The target is an FHA domain-containing protein from Nannocystis, possibly a single domain of it. Its site combines strands bearing aromatic side chains and an arginine with nearby proline-rich loops and the N-terminal stretch.

Target sequence: MDEPTPDLQAPDLWLVLDDVHPSLGQRGLGPGSRWPIPPGSRLTVGVRAVDHIQLPRPRDALLGGQTAYVLVRRDDDRVEVQHTGHIGHFRLGGRILNNTVHPPPALAPGEAVDLLTVDGELALRLRLQAGT

The binder is a nanobody (VHH) with this starting sequence: QVQLVESGGGMVQPGGSLRLSCAASGFTFSNYMMSWVRRAPGKGPEWVSIIYPNGNSVIYADSVKGRFTISRDNAKNTLYLQMNSLKPEDTALYYCARLSNRVTKPKIYWGQGTQVTVSS

Modelled complex:
């Protein structure tokens, strides 16, 4: 039996999917799914196979035919979230934001960002979670 | 029982290349994010790279970007790390890891590691 390497260098921050529109859920993509965010990394939400959080292709009534929706970037301890689509909006701390906000807003551990549909419904909620 | 067995380590001169392999068994390999983590002498563990289940989404530590390539063969239940342009600071014990993808199952599984030594 080999003693595993301690998790001191394992990802210390995670994105957690707290909620997802029923039409966007699928096997492996539902409440409780999580993705690591190592320092210096970028994570994307979109419909492409190269996106880290890959959604099933949504109907246009939900997300306006766009293929990319969210970019998460991490420097050291700062995690920024950027709405990368033209249609739909973010909601963070009760504020509605779009892709013109600069610098992109940051999440603290425990905070969440909502991606909203074209009709203002919740498409998905991503929360930043500390792993320690 | 989850098992991860690394191989392909060895000694190489600076500028050289090595390819690490990790044979996985005891779980559905294609469902999991996999990672390489390294531990240099006298230092704590450092993540190196993460590959997502479909093999198309990857993340690298800045220190290895452009030199290392993570890949997976889901049909063979095998994870790979191609290491090019190796430097002395890449000297470490390299571990294969199966990452958690659910908040309710947080455990990460590790192999025993394979030693990579880069020196003249």
């Amino acid at each position: 039996m080999d003693e595993p390497t301690p998790d001191l260098q394992a990802p210390d921050l995670w994105l957690v999917l707290d909620d997802v529109h029923p039409s966007l859920g699928q096997r492996g993509l539902g409440p409780g799914s999580r993705w690591p965010i190592p320092p210096g990394s970028r994570l994307t939400v979109g419909v492409r196979a190269v996106d880290h959080i890959q959604l099933p292709r949504p109907r246009d009534a939900l997300l306006g035919g766009q293929t990319a929706y969210v970019l998460v970037r991490r420097d050291d301890d700062r995690v920024e979230v950027q709405h990368t689509g033209h249609i739909g909006h973010f909601r963070l701390g009760g504020r509605i934001l779009n892709n013109t906000v600069h610098p992109p807003p940051a999440l603290a551990p425990g905070e969440a960002v909502d991606l909203l549909t074209v009709d203002g419904e919740l498409a998905l909620r991503l929360r930043l979670q500390a792993g320690t | 029982q989850v098992q991860l067995v690394e191989s392909g380590g060895g000694m190489v001169q600076p500028g050289g290349s090595l390819r690490l392999s990790c044979a996985a068994s005891g779980f559905t390999f294609s469902n999991y994010m996999m990672s390489w983590v390294r531990r240099a002498p006298g230092k704590g563990p450092e993540w190196v790279s993460i590959i997502y289940p479909n093999g198309n989404s990857v993340i690298y530590a800045d220190s290895v970007k452009g030199r290392f390539t993570i890949s997976r063969d889901n049909a063979k239940n095998t994870l790979y790390l191609q290491m090019n342009s190796l430097k002395p600071e890449d000297t470490a014990l390299y571990y294969c890891a199966r990452l958690s993808n659910r908040v309710t199952k947080p455990k990460i599984y590790w192999g025993q590691g394979t030693q990579v030594t880069v020196s003249s």

Numbering is sequential along each chain. All structures and effects on binding are computed predictions, not measurements.

Initially, the binder's CDR2 lies against target W35, P36, P38 and the A49–H52 loop, while CDR3 runs along target G32–R34. Each step mutates the baseline, meaning the best design so far.

Step 1 is S100F, in CDR3. According to the prediction, this variant binds worse than the baseline. Serine hydrogen-bonds to target R34, whereas phenylalanine can do so only through its backbone, suggesting that the small hydroxyl side chain is useful here.

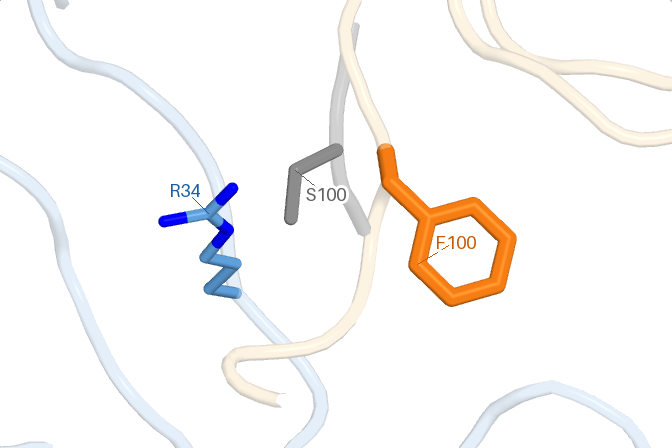
S100F beside target R34, with the old side chain in gray, the new one in orange and target residues in blue. Only one of the repeated predictions is pictured each time, with dashes for its possible hydrogen bonds; the text goes by what most predictions agree on, which may be fewer bonds.

Introduced into the baseline at step 2, S100D produces a large loss in predicted binding. Aspartate might seem a natural partner for target R34, but the complex can no longer be modelled reliably, leaving no contacts to interpret.

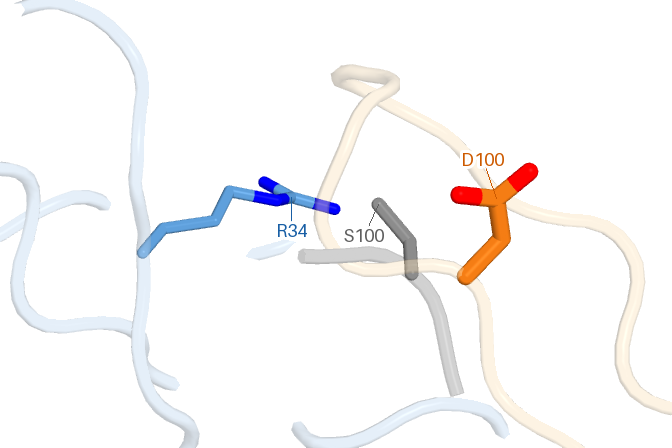
S100D beside target R34.

Step 3 compares S57K/P106T with the baseline, and neither is predicted to be the better binder. In CDR2, S57 hydrogen-bonds to the backbone of target A49, V50 and D51. Lysine keeps the D51 bond and reaches target Q54, while binder V58 and I59 lose contacts with target H52, so gains and losses may cancel. CDR3 position 106 only grazes target R34 either way.

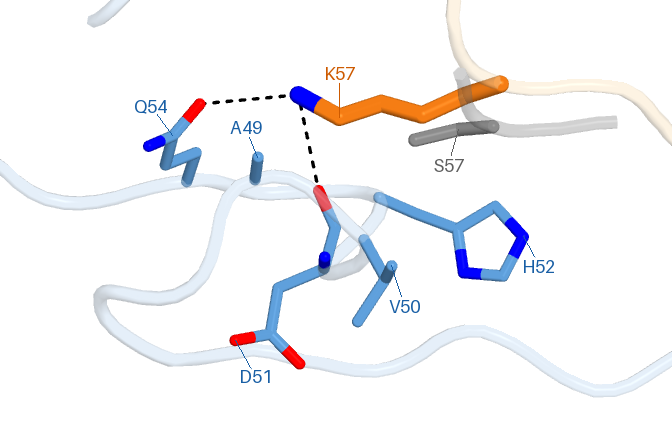
S57K with target A49–H52 and Q54.

At step 4, I50V/S100M is expected to make the binder far inferior to the baseline. The mutations shorten a CDR2 side chain resting on target P36 and P38 and remove the hydroxyl facing target R34. No dependable arrangement of the complex emerges, and the effects cannot be separated.

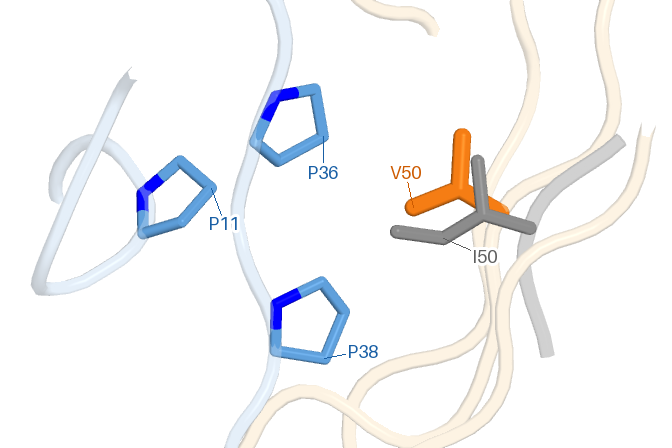
I50V with target P11, P36 and P38.

Step 5, N101F: a worse binder, as modelled. Both residues make the same backbone-to-backbone hydrogen bond from CDR3 to target R34, so the contacts do not explain the loss.

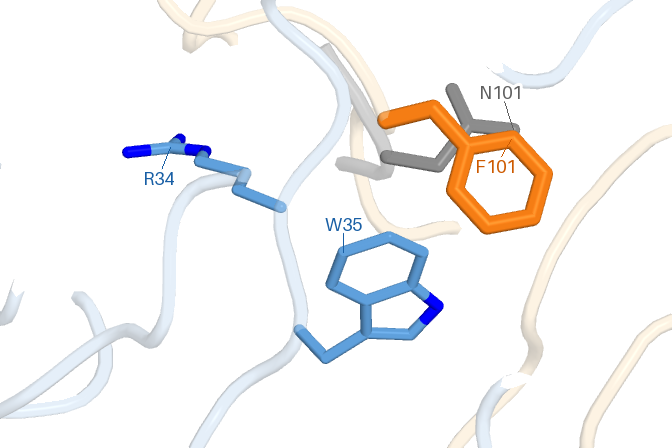
N101F with target R34 and W35.

In step 6, the Y52F variant is predicted to bind better than the baseline, and it replaces it. Either ring at this CDR2 position lies against target W35 and H52. Phenylalanine may benefit from keeping those aromatic contacts without having to accommodate a polar hydroxyl.

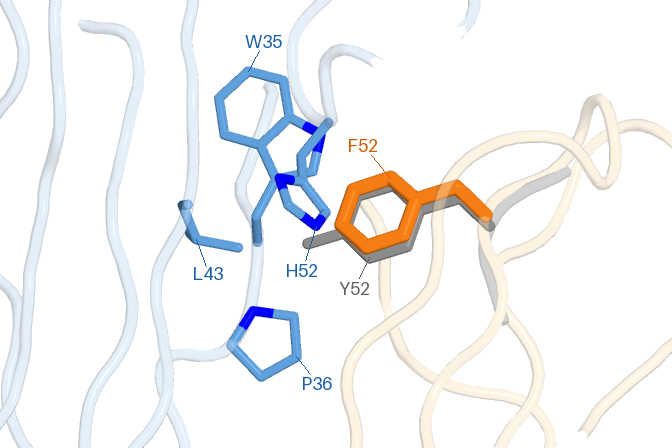
Y52F among target W35, P36, L43 and H52.

Introduced at step 7, R102T produces a gain in computed binding and is carried forward. The CDR3 arginine touches target G32 and hydrogen-bonds to target S33 and the P31 backbone, while threonine only skims G32–R34. Fewer contacts do not explain a gain, though a β-branched residue may suit the extended backbone here.

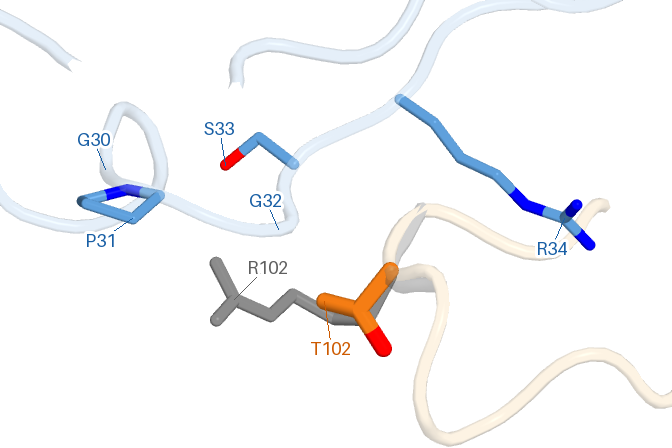
R102T alongside target G30–R34.

Of the baseline and step 8's I50S variant, the baseline is by far the better predicted binder. Isoleucine covers target P36 and P38, but serine hardly reaches P38, and binder M33 also loses contact with target W35. The proline rings appear to need a substantial nonpolar partner.

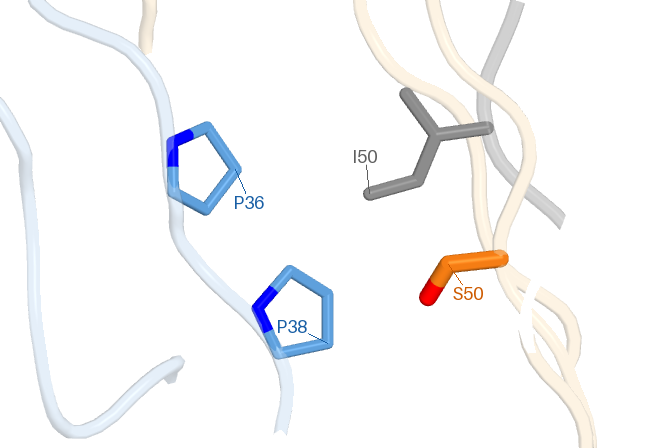
I50S with target P36 and P38.

At step 9, S57A/I108T is expected to make the binder superior to the baseline, and both mutations are kept. Alanine gives up serine's hydrogen bond to the target D51 backbone but stays against V50 and H52. In CDR3, threonine largely withdraws from isoleucine's contacts with target A10, P11 and W14. Elsewhere, binder P45 meets target D7, binder L99 meets target P11, and binder W47 hydrogen-bonds to the target P39 backbone. The nanobody may be settling differently, but neither mutation can be credited alone.

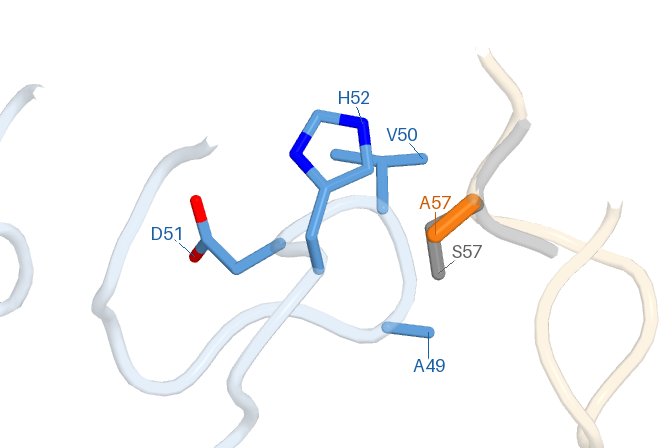
S57A against target A49–H52.

Step 10, S100D/Y109S: a much worse binder in the prediction. Serine touches target W14 and hydrogen-bonds to target R34, whereas aspartate scarcely engages either. Binder V103 also loses its contact with target V16 and its backbone bond to target G32. Position 109 has no consistent target contact before or after. Given step 2, aspartate is the likely cause, although Y109S may contribute.

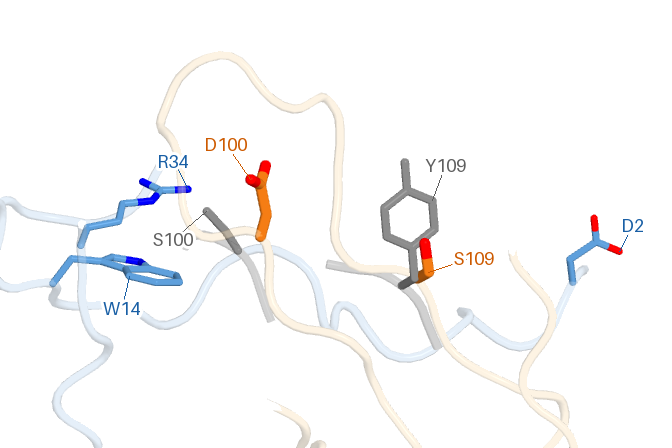
S100D/Y109S with target D2, W14 and R34.

According to the prediction, step 11's F52W variant binds about as well as the baseline, so F52 stays. Tryptophan retains the contacts with target W35 and H52, adding one with target L43 and a hydrogen bond to the H52 backbone. There seems to be room for a larger ring, but no net benefit.

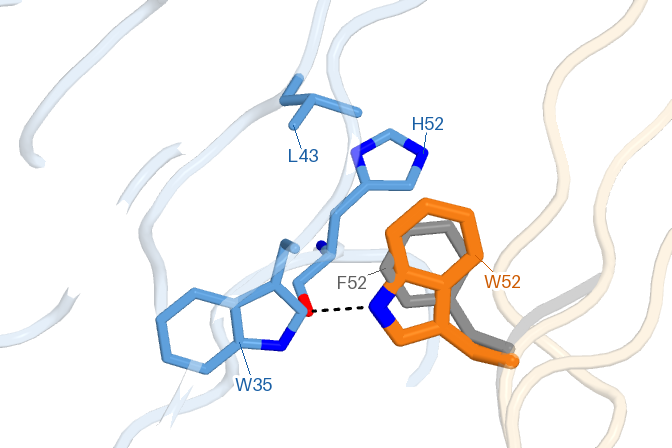
F52W among target W35, L43 and H52.

Introduced at step 12, T102Q produces essentially no change in computed binding and is set aside. In the current baseline, the T102 backbone hydrogen-bonds to target R34. Glutamine instead bonds to the target P31 backbone and touches G32, much as arginine does. Reaching these residues apparently brings no advantage.

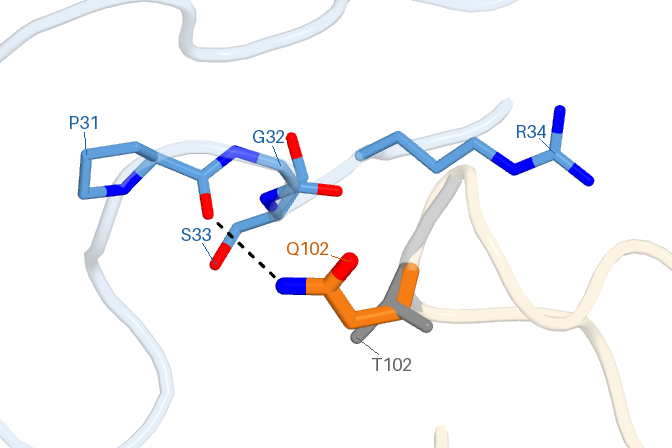
T102Q alongside target P31–R34.

Between step 13's A57V variant and the baseline, the prediction strongly favors the baseline. Valine still touches target V50 and H52, but binder N54 and N56 both lose hold of target A49, and binder P45 leaves target Q9. Branching close to the backbone may push CDR2 away from the target loop.

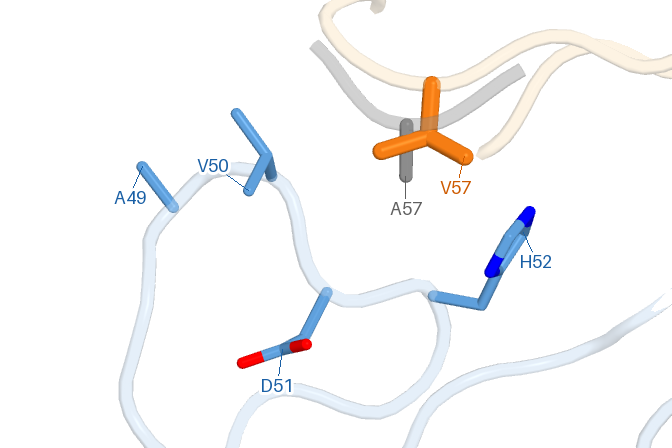
A57V against target A49–H52.

At step 14, N101R is expected to leave the binder on par with the baseline, which keeps N101. The backbone bond to target R34 survives, as befits an interaction that needs no particular side chain. Binder P106 loses its own bond to R34 without evident cost.

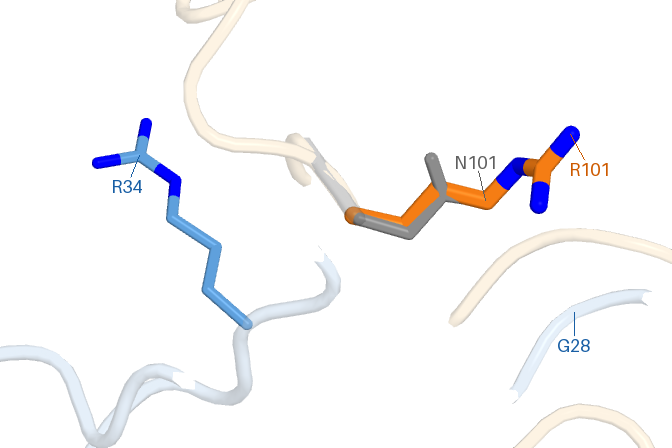
N101R with target G28 and R34.

Step 15, P106I: no appreciable change in predicted binding, so proline remains. A backbone hydrogen bond to target R34 gives way to packing against the same residue, apparently an even exchange.

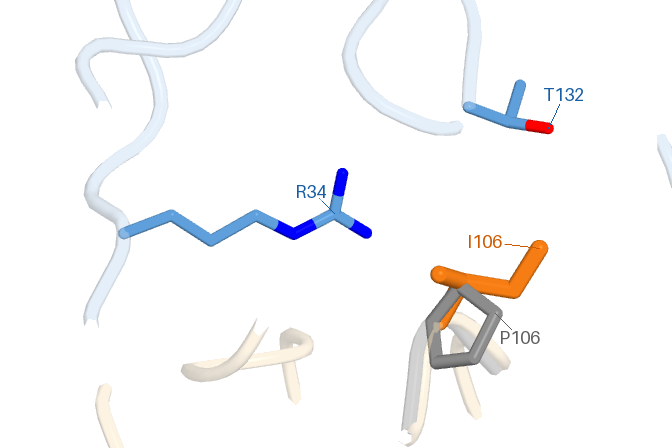
P106I with target R34 and T132.

In step 16, the N101I variant is predicted to bind much like the baseline and is not retained. Backbone pairing with target R34 again persists, although framework residue P45 loses its contacts with target D7 and Q9. Isoleucine's acceptance suggests that hydrophobicity alone does not account for the earlier N101F loss.

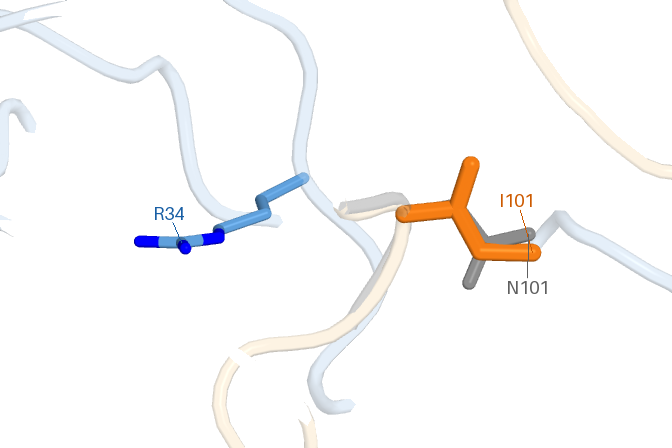
N101I beside target R34.

Introduced at step 17, N54R produces a large loss in modelled binding. The CDR2 asparagine hydrogen-bonds to the target A49 backbone, while arginine bonds to target Q54 instead. Binder N56 switches from packing against A49 to bonding with its backbone, and binder P45 loses target D7 and Q9. The long, charged side chain may disturb how the nanobody sits.

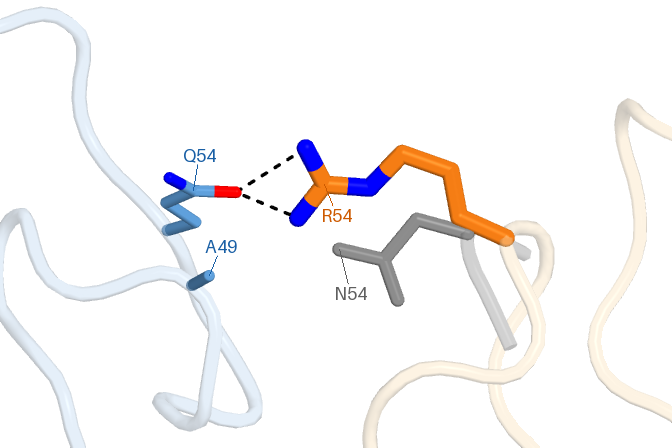
N54R with target A49 and Q54.

The best design overall is the step 9 variant, carrying Y52F/S57A/R102T/I108T. It is predicted to bind far better than the start, and its interface is modelled with confidence.

Final sequence: QVQLVESGGGMVQPGGSLRLSCAASGFTFSNYMMSWVRRAPGKGPEWVSIIFPNGNAVIYADSVKGRFTISRDNAKNTLYLQMNSLKPEDTALYYCARLSNTVTKPKTYWGQGTQVTVSS

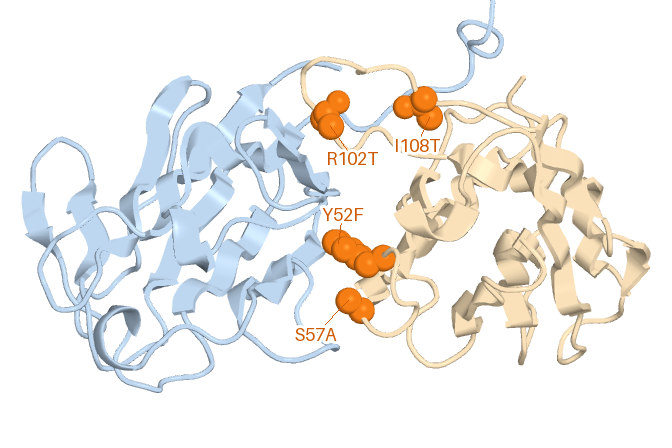
The whole final complex, with the target in pale blue, the binder in pale orange and the Y52F/S57A/R102T/I108T side chains as orange spheres.

Against this target, the predictions favor a nonpolar patch of binder M33, W47, I50, F52 and I59 over target W35, P36, P38, L43 and H52. Binder position 50 does best with isoleucine's bulk, and position 52 with phenylalanine or tryptophan. Beside the target's A49–H52 loop, they favor a short hydrogen-bonding asparagine at binder position 54 and alanine over valine at 57. Alanine's gain over serine is seen only together with T108.

In CDR3, the predictions favor a small hydroxyl at position 100 facing target R34, with the backbones of binder residues 101 and 103 paired to target R34 and G32. Threonine or glutamine suits position 102, while 101 and 106 allow some variety. Framework residues, including R39, P45 and W110, complete the interface at target D7–Q9. The substitutions to avoid are serine at 50, arginine at 54, valine at 57, aspartate or phenylalanine at 100, and phenylalanine at 101. A longer side chain with extra contacts does not by itself improve predicted binding.